Designing a minibinder against a Mesorhizobium MurR/RpiR family regulator

A phenylalanine on one of the target's helices is the most distinctive residue of this site, with side chains from both binder helices gathered around it. The target was a MurR/RpiR family transcriptional regulator from Mesorhizobium, and its partner was an 84-residue minibinder. However plausible they look, all the structures and binding effects here were computed, not measured.

Target sequence: MKSLGLKDKPKSLHEIKTAIAKREVRLSPALEKVARQALERPEIVAFESAAEIANRCSVSTTALTRLARCFGFSTFREMKKVFQDNLRSGSARFATQAPKIVRSVQPG

Starting binder: SLEEAIENLEELKDAYKVNKKLIKETTSVIEAFKKNGLPVPSELYDKLDLLQREKKKIEKHIKKAKKRVKKERAKSGGKGSSSN

Co-folded model of the target and the binder:
């Protein structure tokens, strides 16, 4: 079987990258290209449809589902949420550097 | 197919909602820095710019996806009357 040895599906892009680097997943050359592009520009996965991403990478949407399953996701949509959450986390970590203003703000 | 076109449109609409939420959240963090008299990290402005550019791309993709759904509906049964 390809790479369903992961016990828990990745919670972050860092974990996805680590799984590739540690060879915990086995990707065909086409899927490796997709994964590399996704990690370099996560906004593409976050905001484009599976059809658009497949066309961009010259693969089928079925191949995107296989990519997600290599990492332990049930669907590409689940994998997409990790990319969306990554973009949210990038902004949220700065909020801790200005936390005092949220204590006084009430309405609004 | 029509089903695929509809699913594609739904994915884009969901992405649009997420994008707009992220824009609001990023803007809120920027305003928190300003209200505290702190310099705003340039990464936040870069993120906001990225999100707004992606918003415009999503809007264009949604427009095309809506046209595709309309076209696929015409192929499936627009020539015959829908009976019910």
């Amino acid at each position: 079987m390809k790479s369903l040895g992961l016990k828990d599906k990745p919670k972050s892009l860092h974990e996805i990258k680590t799984a590739i680097a540690k060879r915990e997943v086995r990707l065909s050359p086409a899927l490796e290209k997709v994964a590399r592009q996704a990690l370099e520009r996560p906004e593409i996965v976050a905001f484009e449809s599976a059809a658009e991403i497949a066309n961009r990478c010259s693969v089928s949407t079925t191949a995107l589902t296989r990519l997600a399953r290599c990492f332990g996701f049930s669907t590409f949509r689940e994998m997409k949420k990790v990319f969306q959450d990554n973009l949210r986390s990038g902004s949220a970590r700065f909020a801790t550097q200005a936390p005092k203003i949220v204590r006084s703000v009430q309405p609004g | 197919s029509l089903e695929e076109a509809i699913e594609n449109l739904e994915e884009l609409k969901d992405a649009y909602k997420v994008n707009k939420k992220l824009i609001k959240e990023t803007t809120s963090v920027i305003e928190a820095f300003k209200k505290n008299g702190l310099p705003v990290p340039s990464e936040l402005y870069d993120k906001l710019d990225l999100l707004q550019r992606e918003k415009k791309k999503i809007e264009k993709h949604i427009k095309k996806a809506k046209k595709r759904v309309k076209k696929e509906r015409a192929k499936s049964g627009g020539k015959g009357s829908s009976s019910n």

That phenylalanine, target Phe47, lay between a polar patch around target Ser49 and a helix carrying target Arg88, Ser91 and Phe94. Every mutation below was in the binder, and each mutant was compared with its parent, the best design up to that point.

Applied to the starting design, Glu11Pro was predicted to strongly disfavor binding. Glu11 had rested against target Ser49 and hydrogen-bonded to the backbone of target Ala50, whereas the mutant could not be placed reliably. Proline cannot make that bond and probably also disturbed the first helix.

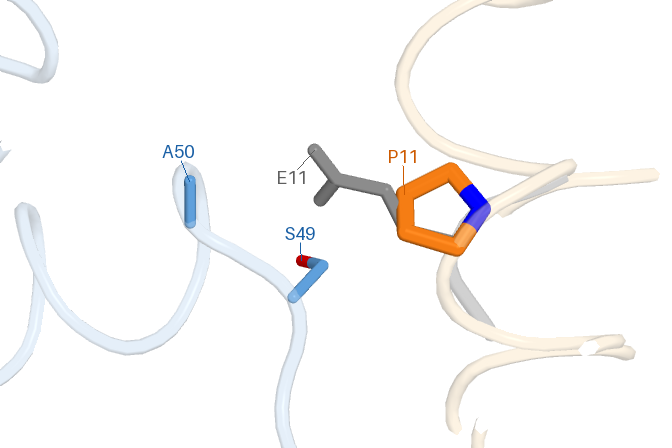
Glu11Pro laid onto the parent's pose beside target Ser49 and Ala50, with the old side chain gray, the new one orange and target residues blue. Throughout, dashed lines are the polar contacts of just the one model drawn; some don't hold up in repeat predictions, and the text doesn't count them.

The Glu25Val and Glu54Phe double mutant was expected to bind more tightly than its parent. Position 25 gave up a salt bridge to target Arg88. On the second helix, Glu54 had sat near the like-charged target Glu43, while Phe54 packed against target Glu43, Ile44 and Phe47. Trading repulsion for nonpolar contact plausibly helped, and binder Asp14 also gained a salt bridge to target Arg77. Both mutations were carried forward.

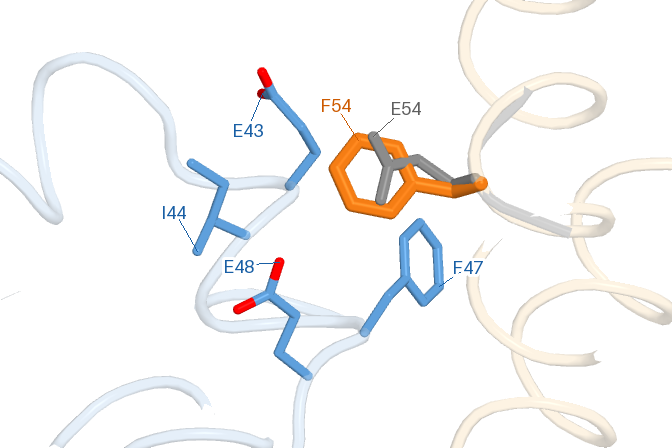
Glu54Phe beside target Glu43, Ile44, Phe47 and Glu48.

For Ala15Asn, predicted affinity was higher. Alanine had simply touched target Phe47. Asparagine kept that contact, reached target Lys80, and hydrogen-bonded to target Gln84 and the backbone of Phe47 and Glu48. A small amide seemed well matched to these polar groups, and this mutant became the parent.

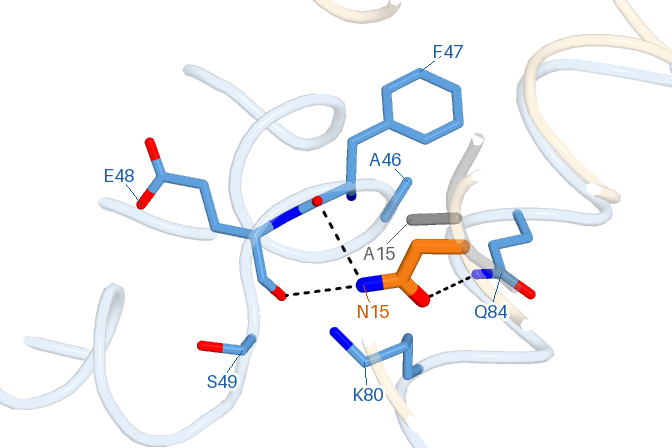
Ala15Asn among target Phe47, Glu48, Lys80 and Gln84.

In the Val25Glu mutant, computed recognition of the target was about equal to the parent's. Valine had only grazed target Ser91, and glutamate restored the salt bridge to target Arg88 without evident benefit. This reversion pointed to Phe54 as the source of the earlier double mutant's gain. Val25 stayed.

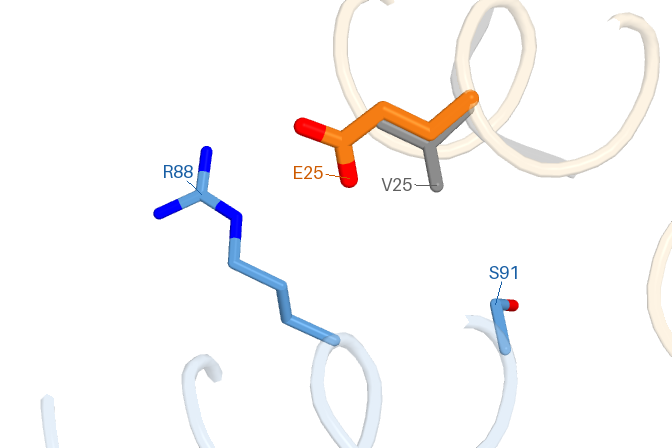
Val25Glu near target Arg88 and Ser91.

The mutant combining Glu7Trp, Leu22His and Leu44Val was modelled to engage the target far less strongly. Position 7 remained peripheral, and Val44 still met target Phe94. His22 kept target Leu87 and Arg88 and bonded to the latter's backbone, but lost leucine's contact with target Phe47. A polar ring in a greasy spot or the shorter side chain at 44 could have been responsible.

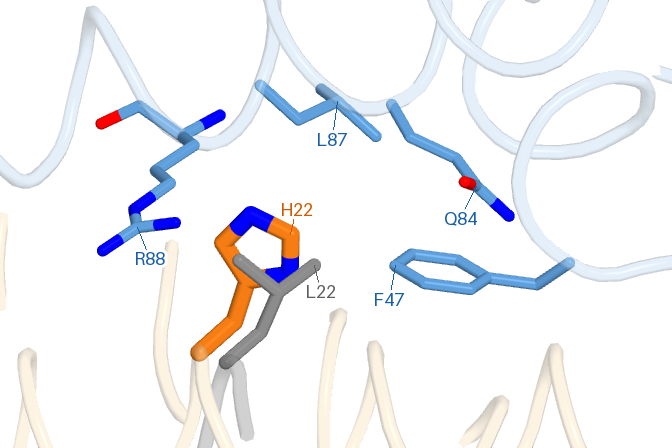
Leu22His with target Phe47, Gln84, Leu87 and Arg88.

As for Val18Ser with Leu22Trp and Leu38Arg, the prediction was much looser binding. Ser18 largely lost valine's packing against target Gln84, Trp22 kept leucine's partners, and loop residue 38 swapped packing on target Ala98 for a bond to its backbone. Binder Asn15 and Lys47 both lost hydrogen bonds, so the bulky tryptophan may have shifted the helices, though its effect was not isolated.

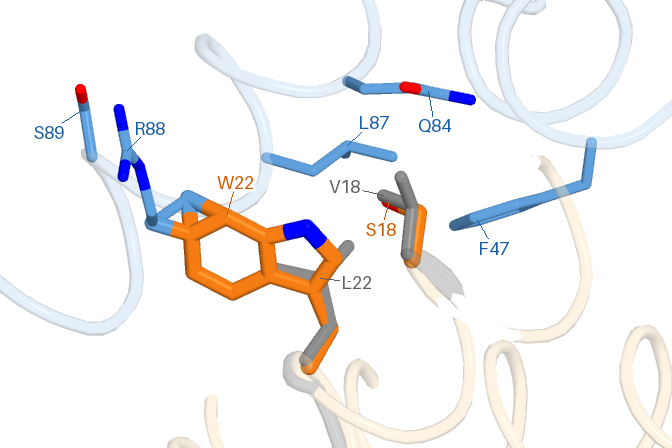
Leu22Trp and Val18Ser facing target Phe47, Gln84, Leu87 and Arg88.

Applied to the parent, Val25Asp was predicted to be roughly neutral. Aspartate lost valine's slight touch on target Ser91 and found no lasting partner. With valine, glutamate and aspartate all faring alike, this position appeared to matter little.

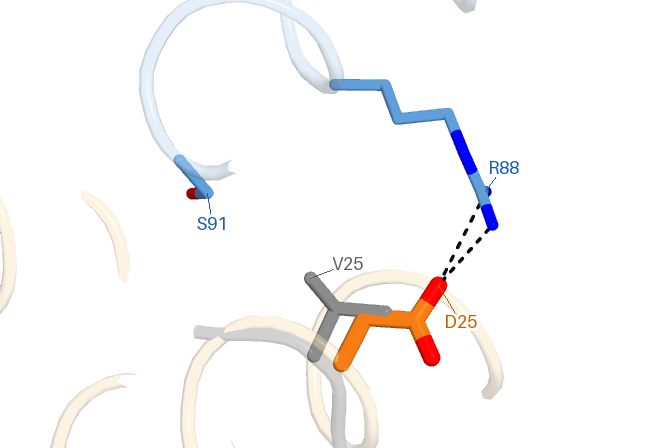
Val25Asp near target Arg88 and Ser91.

Taken alone, Phe54Leu was expected to bind less tightly. Leucine still met target Glu43 and Phe47 but no longer reached Ile44, and binder Lys57 lost a salt bridge to target Glu48. Being nonpolar was apparently not enough here, and the shorter, branched side chain may have fitted less well.

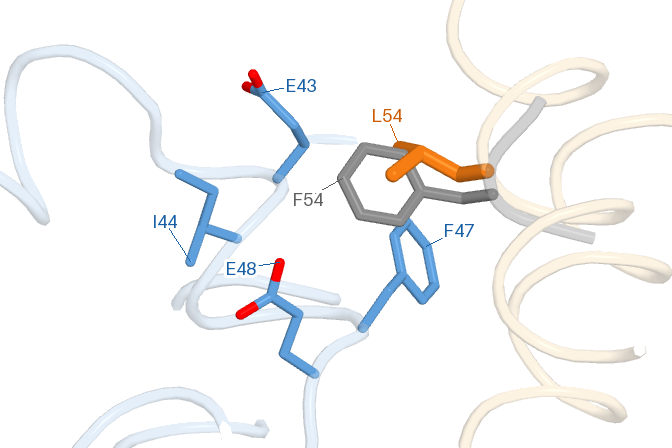
Phe54Leu beside target Glu43, Ile44, Phe47 and Glu48.

For Asp14Glu, computed affinity was similar to the parent's. Either acid formed the salt bridge to target Arg77, whose long, flexible side chain could presumably accommodate the extra methylene. Asp14 was retained.

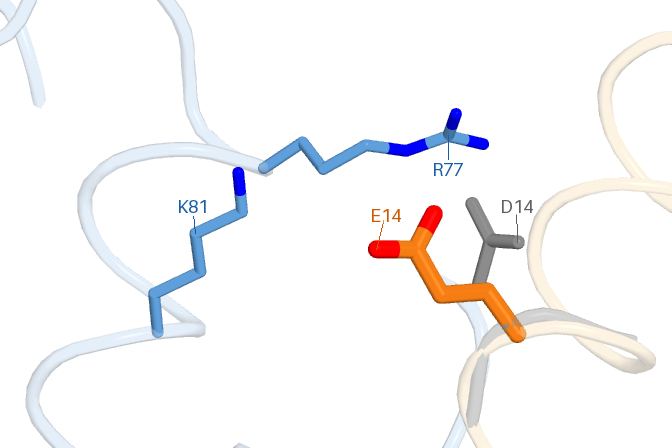
Asp14Glu with target Arg77 and Lys81.

In the Asn19Asp mutant, predicted recognition was poorer. Both side chains lay against target Phe47, so the contacts did not explain the drop. One possibility is the cost of stripping water from a charged group next to an aromatic ring, with no positive partner to compensate.

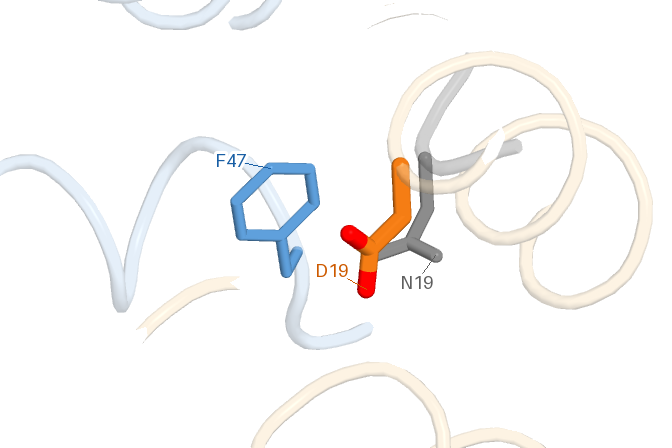
Asn19Asp next to target Phe47.

The Asn15Leu and His61Gln mutant engaged the target far less strongly in the prediction. Leu15 touched target Phe47 and Glu48 but could not make asparagine's hydrogen bonds, and Gln61 lost histidine's bond to target Glu52. Binder Asn8 and Leu12 also let go of target Ser49. The result fitted a need for polar bonding at 15, although position 61 may have shared the blame.

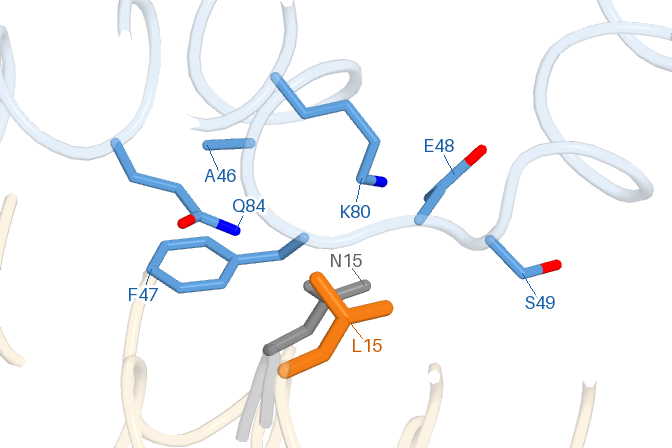
Asn15Leu among target Phe47, Glu48, Ser49, Lys80 and Gln84.

With Glu11Gln, Phe33Lys and Ile58Phe together, the binder was predicted to hold on much more loosely. In the parent, Glu11 had bonded to target Ala50 and Lys80, Phe33 had covered target Phe94 and Ala98, and Ile58 had leaned on target Phe47. No dependable binding arrangement emerged for the mutant, and with widely separated patches altered at once, no single cause could be assigned.

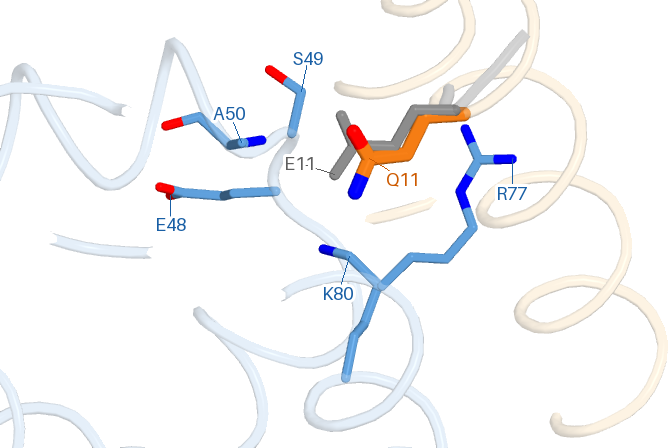
Glu11Gln laid onto the parent's pose near target Ser49, Ala50 and Lys80.

Adding Leu12Phe and Leu51Ile to the parent left modelled binding about unchanged. Phe12 kept target Ser49 and added Glu52, while Ile51 stayed on target Phe47. Binder Asn8 lost its bond to target Ser49 and binder Glu11 its salt bridge to target Lys80, so those links were probably either dispensable or offset. Neither mutation was kept.

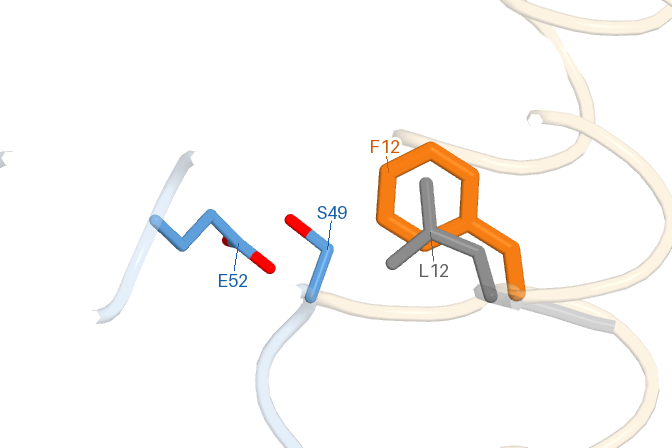
Leu12Phe with target Ser49 and Glu52.

The Val18Ile, Leu22Phe and Lys47Leu mutant was expected to bind about as tightly as the parent. Ile18 remained against target Gln84, and Phe22 added that residue to leucine's partners. Binder Leu47 replaced lysine's hydrogen bonds to target Leu87 and Ser91 with packing against target Gly90 and Ser91. This stretch seemed to accept moderate nonpolar swaps, but the parent stayed as it was.

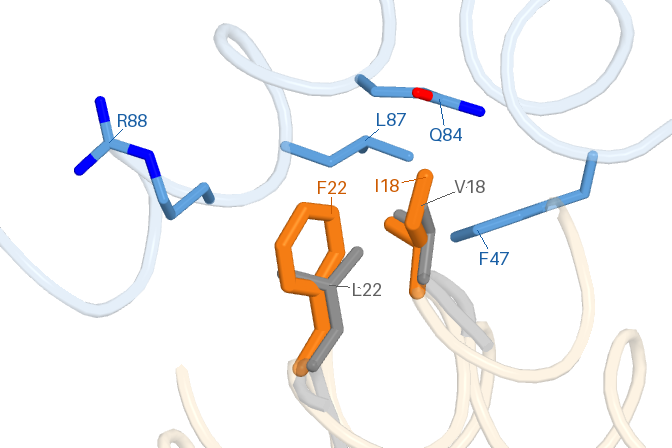
Leu22Phe and Val18Ile facing target Phe47, Gln84, Leu87 and Arg88.

For Glu11Ile with Lys35Arg, predicted affinity was much lower. Position 35 had no stable target contact in either form, which put suspicion on position 11. Isoleucine touched target Arg77 in place of Ser49, Ala50 and Lys80, and binder Asn8 and Leu12 came away from target Ser49. Glutamate's bond to the target backbone may have been holding this end of the helix in place.

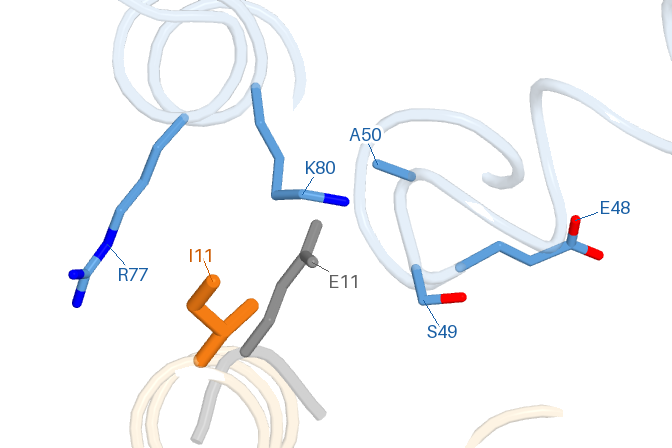
Glu11Ile among target Ser49, Ala50, Arg77 and Lys80.

In the Leu38Phe and Leu44Ala mutant, computed recognition was poorer. Residue 38 moved from target Ala98 to Lys100 and Ile101, while Ala44 still touched target Phe94. Alanine offers that ring less surface than leucine does, a possible cost shared with the earlier valine, though neither was tested alone.

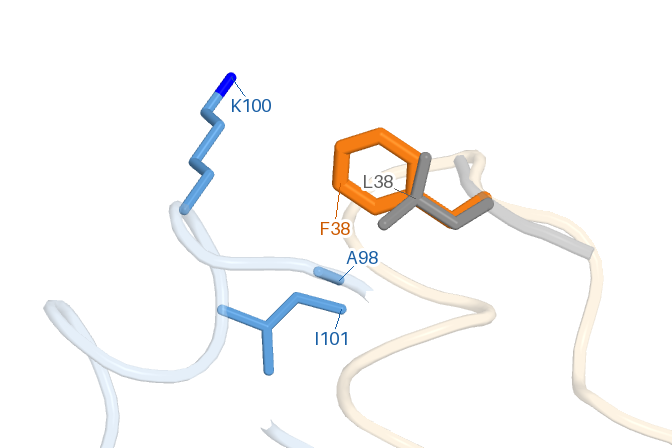
Leu38Phe near target Ala98, Lys100 and Ile101.

The mutant carrying Lys21Glu, Lys47Leu and Phe54Met was predicted to engage the target more strongly. Lys21 had lacked a steady partner, whereas Glu21 formed a salt bridge to target Arg88. Binder Leu47 again traded hydrogen bonds for packing on target Gly90 and Ser91, and Met54 met target Glu43 and Phe47 but not Ile44. The charge reversal was an appealing explanation, but its share could not be separated. All three mutations were carried forward.

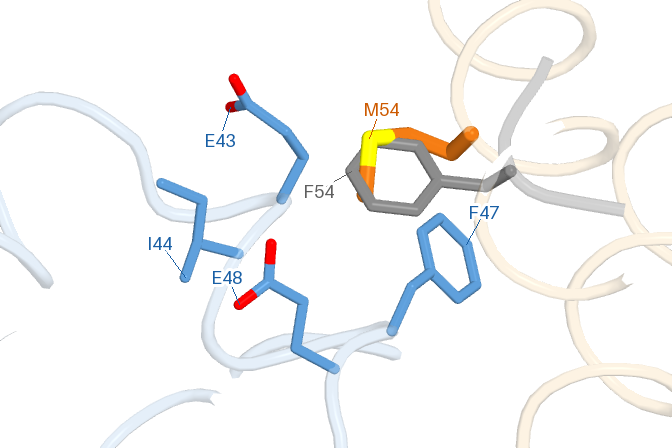
Phe54Met beside target Glu43, Ile44, Phe47 and Glu48.

As for Asn8Gln, Asn19His and Met54Phe, modelled binding was much like the new parent's. Gln8 kept the hydrogen bond to target Ser49, His19 stayed against target Phe47, and Phe54 regained target Ile44. This suggested that methionine and phenylalanine served comparably and that reaching target Ile44 was not essential. These mutations were not adopted.

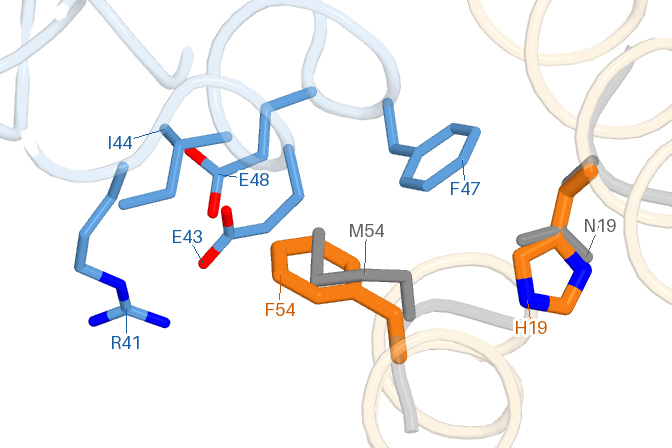
Met54Phe and Asn19His with target Glu43, Ile44 and Phe47.

The best design overall therefore differed from the start by Ala15Asn, Lys21Glu, Glu25Val, Lys47Leu and Glu54Met. It was predicted to bind far better than the starting binder, with a confidently modelled interface.

Final binder: SLEEAIENLEELKDNYKVNKELIKVTTSVIEAFKKNGLPVPSELYDLLDLLQRMKKKIEKHIKKAKKRVKKERAKSGGKGSSSN

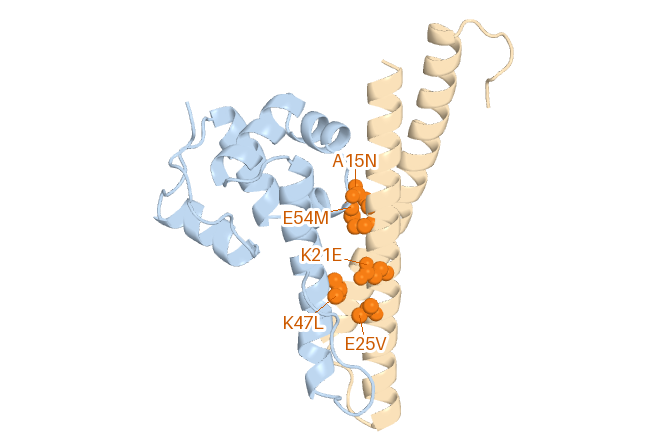
The whole final complex, with the target pale blue, the binder pale orange and side chains that differ from the start as orange spheres.

Overall, the predictions favored an uncharged collar around target Phe47, formed by binder positions 15, 19, 51, 54 and 58. The clearest preferences there were a hydrogen-bonding asparagine at 15 and methionine or phenylalanine at 54. Around that collar, the favored binders had glutamate at 11 for the backbone of target Ala50, either acid at 14 for target Arg77 and, less certainly, glutamate at 21 for target Arg88. They also kept nonpolar side chains at 22, 33 and 44 along the target helix bearing Leu87 and Phe94, while binder position 47 accepted lysine or leucine and position 25 was forgiving.

The predictions argued against proline or isoleucine at binder position 11, an acid at 19 or 54, and leucine at 54. On the weaker evidence of combined mutations, they also discouraged leucine at 15, histidine or tryptophan at 22, and shrinking the leucine at 44.